Side-chain changes in a minibinder against a hemerythrin-like domain-containing protein

The target, a hemerythrin-like domain-containing protein or one domain of it, has the sequence: MVIRESGLLFRGYNLVHAKYHQTSDNGIDPDLRSGLLTALLNFAESAFSMNKVEYFEMKKFVISFIQDSILAHDSPEEEILIVYAIMDKERKIDKHISKVIVPSLKKVAQAFKRKYNGQNLSEISKFLEFKSTLAAIFGSDTKTVDQKLKGTFF

The starting design, a minibinder of 75 residues, has the sequence: RERLLRAMRRLVRSLDDDDVDVDEKEDLFRALEEAYLELVEELREEGLDDAVRRLIATFSEFRDAFEAWVRSLRQ

Structure prediction before any mutation:
Amino acid sequence: MVIRESGLLFRGYNLVHAKYHQTSDNGIDPDLRSGLLTALLNFAESAFSMNKVEYFEMKKFVISFIQDSILAHDSPEEEILIVYAIMDKERKIDKHISKVIVPSLKKVAQAFKRKYNGQNLSEISKFLEFKSTLAAIFGSDTKTVDQKLKGTFF
Amino acid sequence: RERLLRAMRRLVRSLDDDDVDVDEKEDLFRALEEAYLELVEELREEGLDDAVRRLIATFSEFRDAFEAWVRSLRQ
């Protein structure tokens, strides 16, 4: 399973959006796909407890996500932070998501909060350096997910 | 809430499926909207005004994104 994109959402917009593979799928605009899927996540967060919904499944892709919280400089209370990854769909994805992807998303959330909690989250240009941290946390998952799952999900 | 989640899963599976025509995608969205409206009424009856306002706002943005998606498919 190959991770194609990952990012963080706050107040309905991307703090960080990393693309690891740039190929369009079947003429579908990747920006429209990302916009639709992130709007879906914001809506799902409003409608449910995200702790019980870990992913949505398309025909070709899966979007996995977690909900955390972060403090922005202009608010007295923590607000919802969504961390997500979009990956290729493969068989038996449930265990891979719960055992590998969700833990990685949690690491991303903690790393982001460690550096930026309490700061101005509207100045997204400063988050460009976080893309390298995103890529490092997902590591081999952006290249060959099957190698990490060999013997478990085949 | 279970009905809404099921409708969302069905719609999402259809989005990149070329075998599901645009009219069928719109029918799936309409089913999702019906479940969403039921949830809004449940939250209003419980007096959860902040939750209702947030749910309406996020649904409106999701609907706009879905309409842009469908428009791009029709060309």

The site centres on a helical stretch of the target that presents Leu36, Leu40, Phe43 and Phe48, with Phe56 on an adjacent strand. Ser46 lies at one margin, and the charged Glu57 and Lys59 at another. The binder meets this surface mainly with the first and third of its three helices and the acidic loop that follows the first. Every structure and outcome here reflects a predictive model's reading of the interface, and none is a laboratory measurement.

Each round alters the best design so far, initially the starting design, and is compared with it.

Round 1. The binder's Leu15, which rests on target Leu36, changes to Gln, and its Leu32, which rests on target Phe43, changes to Met. The prediction places this pair below the best design so far, and it is set aside. Both new side chains only graze the target. Polar glutamine is probably a poor partner for leucine, although the effect of the methionine cannot be separated out.

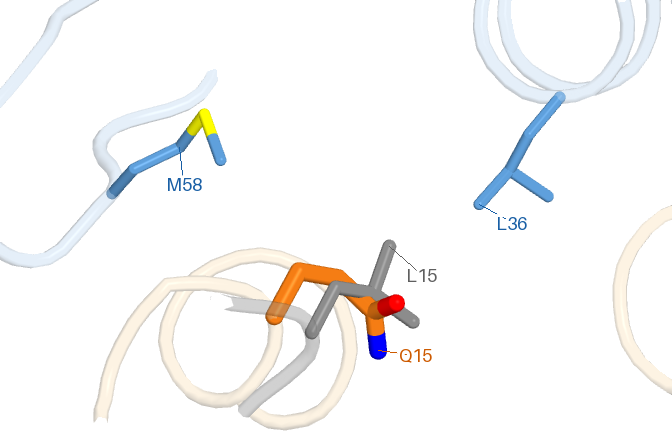
Leu15 to Gln beside target Leu36 and Met58, with the old side chain in gray, the new one in orange and the target's residues in blue. Each close-up shows one of several predicted models, with close polar atoms joined by dashes; the description keeps to bonds found in a majority of the models.

Round 2. Val12 to Leu is combined with Asp17 to Gln. The valine lies against target Leu40 and Phe56, while the aspartate forms a salt bridge with target Lys59. Introducing these changes is expected to lower binding, so neither is kept. Leucine retains the valine's partners, but neutral glutamine touches Lys59 without pairing with its charge. The binder's Arg13 and Asp19 also lose their salt bridges, which suggests that the whole charged margin loosens.

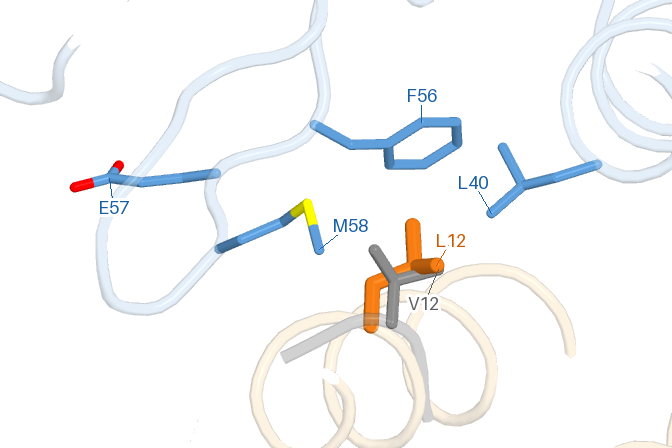
Val12 to Leu among target Leu40, Phe56, Glu57 and Met58.

Round 3. Val12 to Ile, again over target Leu40 and Phe56, accompanies Leu55 to His in the third helix, where the leucine covers target Phe43, Ser46 and Ala47. If the binder takes on both, its modelled engagement is impaired, and the pair is dropped. Isoleucine reaches nothing new, while histidine loses Phe43. Either the extra bulk at position 12 or a polar ring beside the hydrophobic patch could be responsible.

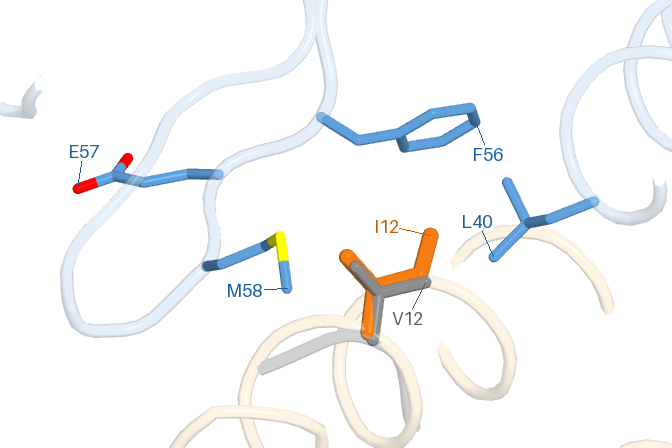
Val12 to Ile among target Leu40, Phe56, Glu57 and Met58.

Round 4. The changes are Arg1 to Phe and Arg13 to Glu. Arg1 only brushes target Ala47 and Phe48, whereas Arg13 forms a salt bridge with target Glu57. This set is predicted to underperform the best design so far and is discarded. The phenylalanine settles against target Phe48 and Asn51, but the salt bridge disappears. Placing one carboxylate near another plausibly costs more than the new packing returns.

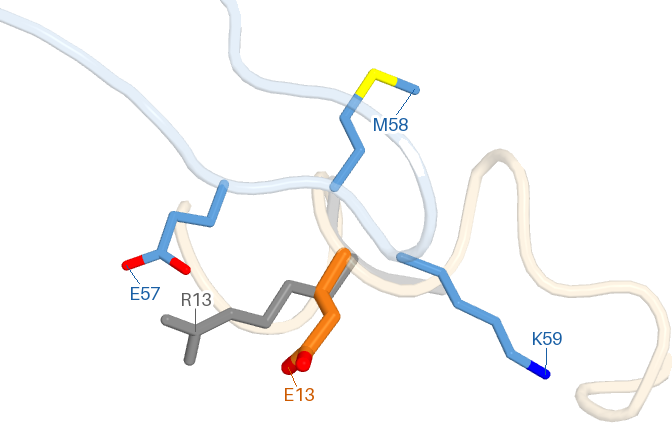
Arg13 to Glu near target Glu57, Met58 and Lys59.

Round 5. Met8 to Phe is paired with Trp69 to Phe. The methionine sits among target Leu40, Phe43, Ala44, Phe48 and Phe56, and the tryptophan spans target Ile28, Leu32, Arg33 and Leu36. Computed comparison puts the variant about level with the best design so far, which stays in place. Phe8 keeps all of the methionine's partners, so this hydrophobic pocket appears to have room for a ring. The smaller Phe69 retains only Leu36.

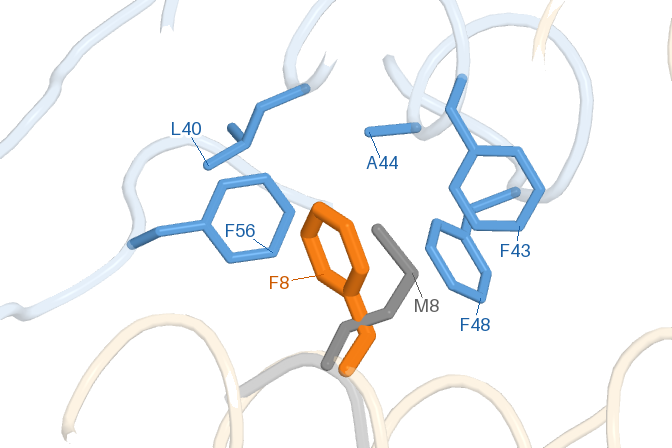
Met8 to Phe surrounded by target Leu40, Phe43, Ala44, Phe48 and Phe56.

Round 6. Two binder leucines are shortened, Leu32 to Ala and Leu55 to Val. Both touch target Phe43, and Leu55 also meets target Ser46 and Ala47. Introducing the pair should leave predicted binding roughly intact, and it is not adopted. The alanine has no stable hold on the target, and the valine keeps only Ser46. Neither leucine seems essential, perhaps because other binder residues still cover Phe43.

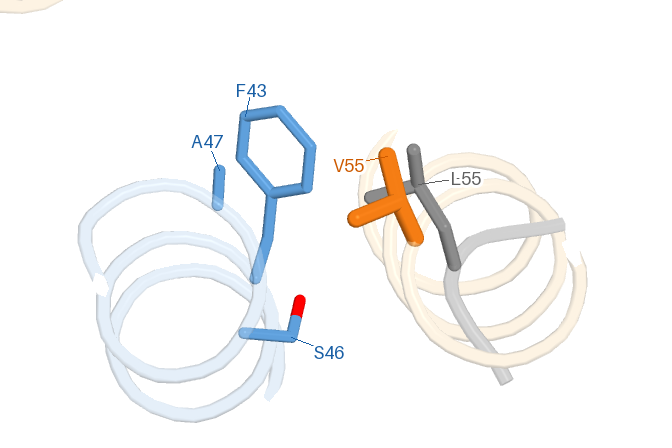
Leu55 to Val near target Phe43, Ser46 and Ala47.

Round 7. Asp17 to Tyr replaces a salt-bridge partner of target Lys59, and Arg54 to Asn replaces a residue that lightly touches target Glu45 and Ser46. With both changes, engagement is predicted to weaken, so they go no further. Asn54 gains a hydrogen bond to Ser46, while Tyr17 lies against Lys59 without a compensating charge. As in round 2, removing this aspartate accompanies a decline, suggesting that the lysine prefers an acidic partner.

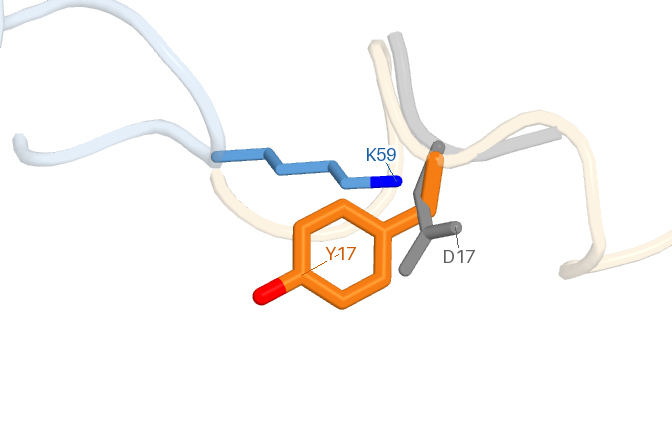
Asp17 to Tyr next to target Lys59.

Round 8. Phe59 to Trp and Phe62 to His alter the third helix. Both phenylalanines contact target Phe43, and Phe62 also covers target Leu36, Ala39 and Leu40. In the model, this combination falls short of the best design so far and is rejected. Tryptophan maintains the contact with Phe43, but histidine holds only Leu40. The smaller, more polar ring probably covers this nonpolar face poorly, though the tryptophan's bulk may contribute.

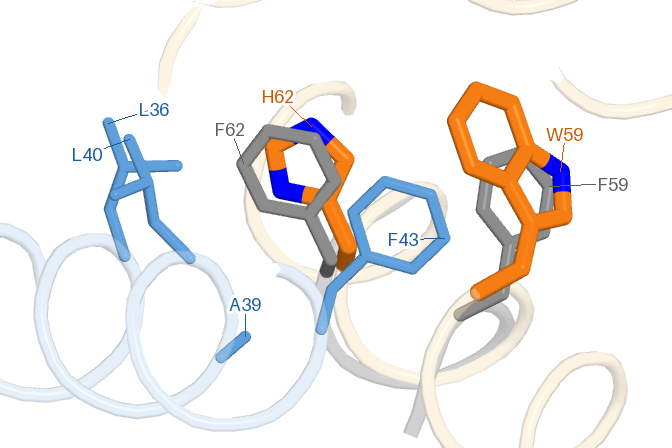
Phe62 to His and Phe59 to Trp facing target Leu36, Ala39, Leu40 and Phe43.

Round 9. Tyr36 to Val comes with Thr58 to Trp. The tyrosine touches target Phe43; the threonine fits against target Asn42, Phe43 and Ser46 and hydrogen-bonds to the serine. The calculation ranks the variant far below the best design so far, and it is abandoned. Valine still meets Phe43. Tryptophan reaches target Gly12 but gives up the threonine's hydrogen bond, and the binder's Arg54 and Leu55 now make backbone hydrogen bonds with Ser46. A large ring in a snug position may be forcing the helix to shift.

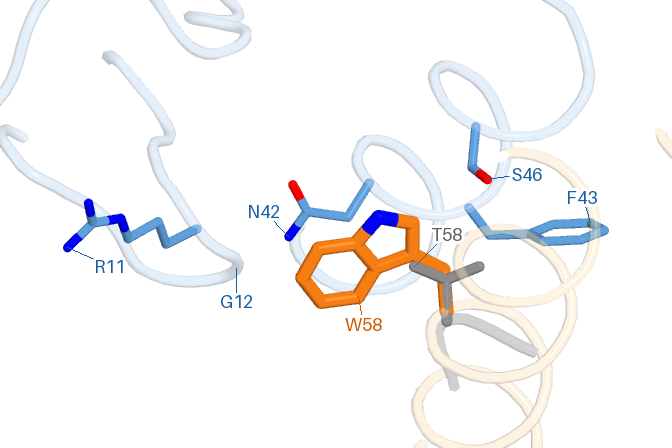
Thr58 to Trp among target Arg11, Gly12, Asn42, Phe43 and Ser46.

Round 10. Leu4 to Met alters a residue lying on target Phe43 and Phe48, and Arg54 to Asn is tried again beside target Glu45 and Ser46. These changes are expected to leave binding much as it is, and are not retained. Methionine keeps both aromatic partners, and asparagine again bonds to Ser46. Its apparent harmlessness here points to Asp17 to Tyr as the likelier liability in round 7.

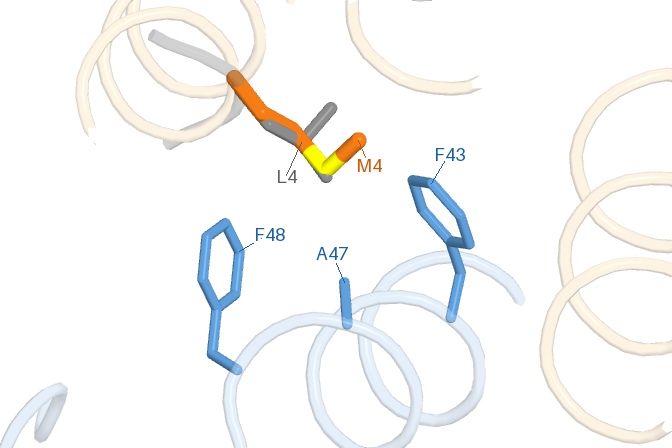
Leu4 to Met near target Phe43, Ala47 and Phe48.

Round 11. Met8 to Lys affects the pocket bounded by target Leu40, Phe43, Ala44, Phe48 and Phe56, while the binder's Leu32 to Lys affects another contact with Phe43. If the binder takes on both lysines, its predicted engagement is severely impaired, and they are discarded. The model cannot place the binder reliably, so no new contacts can be described. The cost of burying charge is a likely explanation, especially at the enclosed position 8.

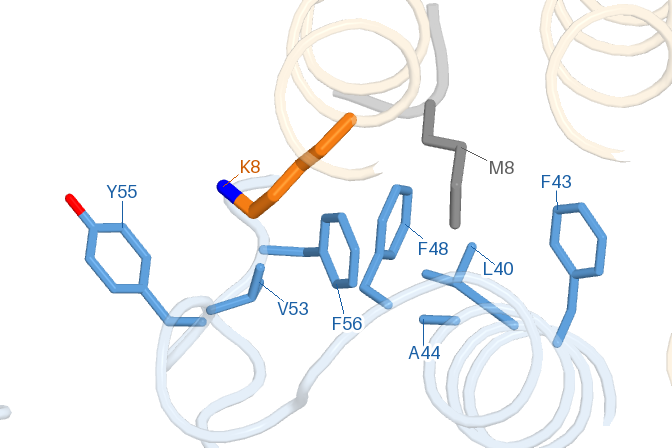
Met8 to Lys, laid onto the earlier design's pose, among target Leu40, Phe43, Phe48 and Phe56.

Round 12. Arg54 to His and Glu61 to Phe replace residues with only glancing contacts, the former with target Glu45 and Ser46, the latter with target Ala39. The pair approximately matches the best design so far in the prediction and does not replace it. Histidine hydrogen-bonds to both Glu45 and Ser46, while phenylalanine still scarcely reaches Ala39. Bonds at this margin may add little because they compete with water.

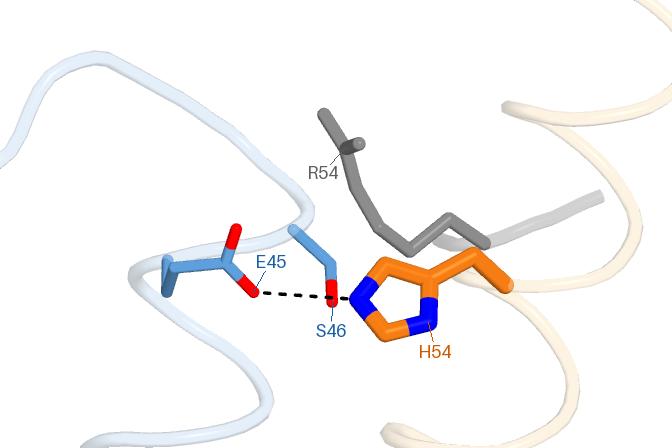
Arg54 to His beside target Glu45 and Ser46.

Round 13. Glu46 to Ala, at a binder position with no lasting target contact, joins Trp69 to Phe, where the tryptophan covers target Ile28, Leu32, Arg33 and Leu36. The computed result is about even with the best design so far, which remains unchanged. Ala46 stays clear of the target, and Phe69 keeps Ile28 and Leu36. The tryptophan's wider reach seems dispensable.

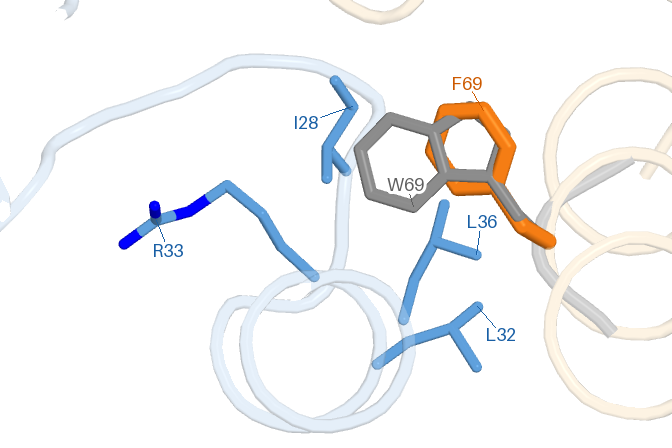
Trp69 to Phe near target Ile28, Leu32, Arg33 and Leu36.

Round 14. The binder's Leu32 to Phe, adjoining target Phe43, is combined with Trp69 to Phe, over target Ile28, Leu32, Arg33 and Leu36. Introducing them is predicted to make little difference to binding, and neither is carried forward. Phe69 again holds Ile28 and Leu36. Phe32 meets Phe43, but the binder's Phe62 loses that contact, so the added ring may merely redistribute the packing.

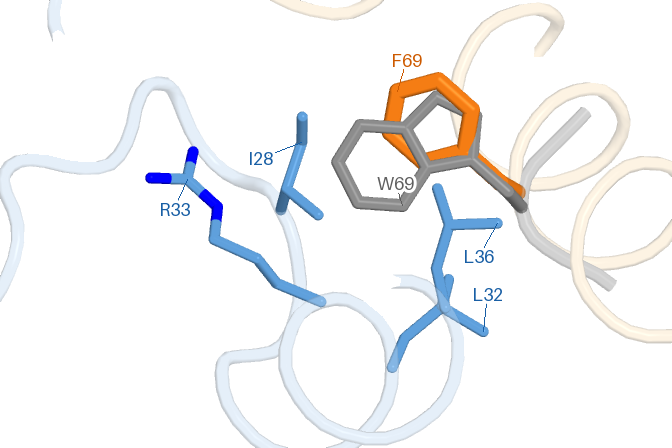
Trp69 to Phe in this variant, with target Ile28, Leu32, Arg33 and Leu36.

Round 15. Leu4 to Val shortens a contact with target Phe43 and Phe48, and Ser72 to Ala alters a residue that skims target Leu32. With these changes, modelled engagement is largely preserved, and the best design so far stands. Valine still reaches both rings, and alanine remains marginal. Taken with round 10, this suggests that position 4 accepts nonpolar side chains of several shapes.

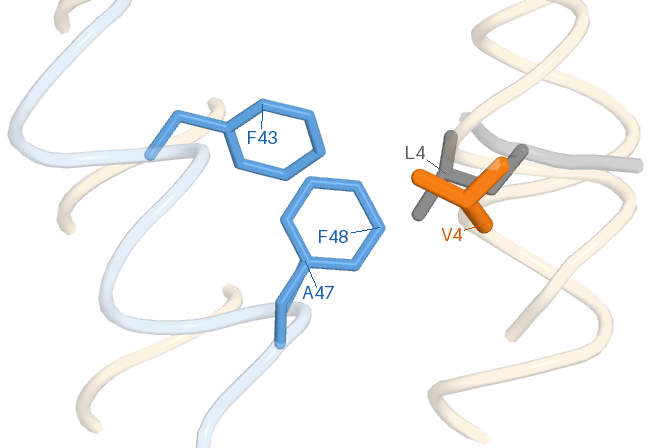
Leu4 to Val near target Phe43, Ala47 and Phe48.

Round 16. Tyr36 to Glu alters a contact with target Phe43, and Ala65 to Gln alters one with target Leu36. This set is predicted to outperform the best design so far and takes its place. Glutamate still touches Phe43, presumably through the nonpolar part of its side chain, while glutamine extends across target Gly35, Leu36 and Ala39. That broader coverage may outweigh contacts lost elsewhere, including those of binder Met8 with target Ala44 and binder Leu15 with target Leu36, but neither change is tested alone.

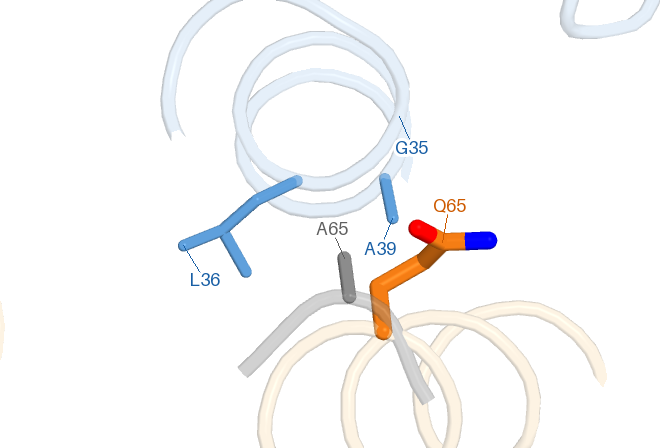
Ala65 to Gln against target Gly35, Leu36 and Ala39.

Round 17. Arg1 to Ser and Met8 to Phe are made on the design carrying Glu36 and Gln65. Here the arginine only brushes target Asn51, and the methionine touches target Leu40, Phe43, Phe48 and Phe56. The prediction places the variant above the best design so far, and both changes are kept. Serine makes no persistent contact, while phenylalanine retains the methionine's partners and recovers Ala44. A fuller pocket is a plausible reason, but the same change gave no clear gain in round 5, so the serine or the surrounding sequence may matter too.

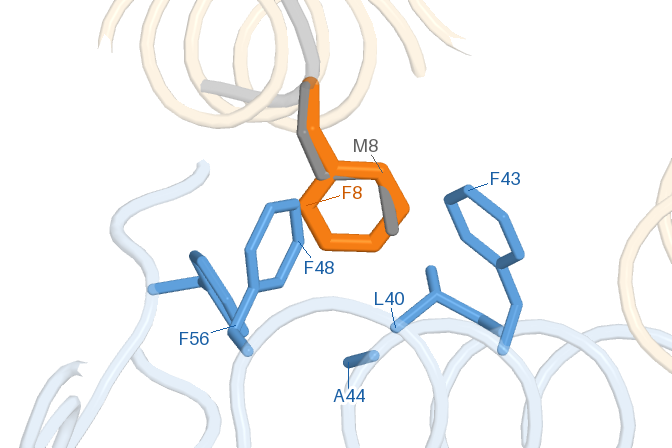
Met8 to Phe within the pocket of target Leu40, Phe43, Ala44, Phe48 and Phe56.

The best design overall carries Arg1 to Ser, Met8 to Phe, Tyr36 to Glu and Ala65 to Gln. It is predicted to improve on the starting design, and its interface is modelled with confidence.

Its sequence is: SERLLRAFRRLVRSLDDDDVDVDEKEDLFRALEEAELELVEELREEGLDDAVRRLIATFSEFRDQFEAWVRSLRQ

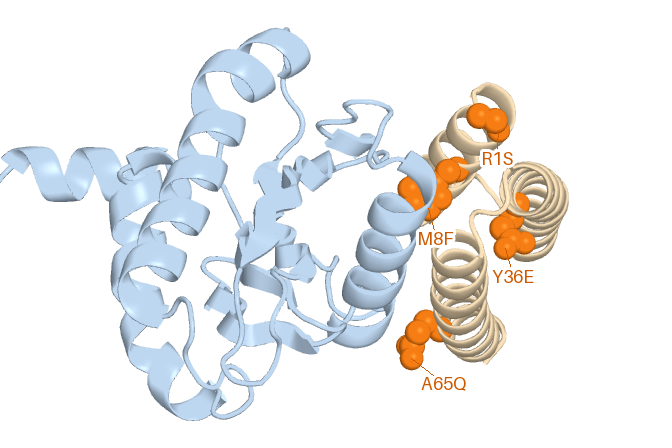
The whole final complex, with the target in pale blue, the binder in pale orange and the side chains that differ from the start as orange spheres.

For this target, the predictions favor a binder that covers the hydrophobic patch of Leu36, Leu40, Phe43, Phe48 and Phe56 with nonpolar side chains. Binder position 8 suits methionine or phenylalanine, supported by nonpolar residues at positions 4 and 5, valine at 12 and phenylalanines at 59 and 62. Position 58 appears to need a compact residue such as threonine that can hydrogen-bond to target Ser46. At position 65, glutamine offers useful reach along the target helix, in a design that also carries glutamate at 36.

At the charged margin, the predictions favor complementary charges: binder Arg13 for target Glu57, and binder Asp17 and Asp19 for target Lys59. The binder's Asp16, which is never varied, hydrogen-bonds to the target backbone at Lys59 and Lys60. Binder positions 32, 54 and 69 appear more permissive.

The changes to avoid, judging from the predictions, are lysine in the hydrophobic core, a bulky ring at position 58, and loss or reversal of the paired charges. Larger residues at position 12, glutamine at 15 and histidine at 55 or 62 also appear only in designs predicted to bind less well. Because every round combines changes, each of these single-position preferences remains an inference.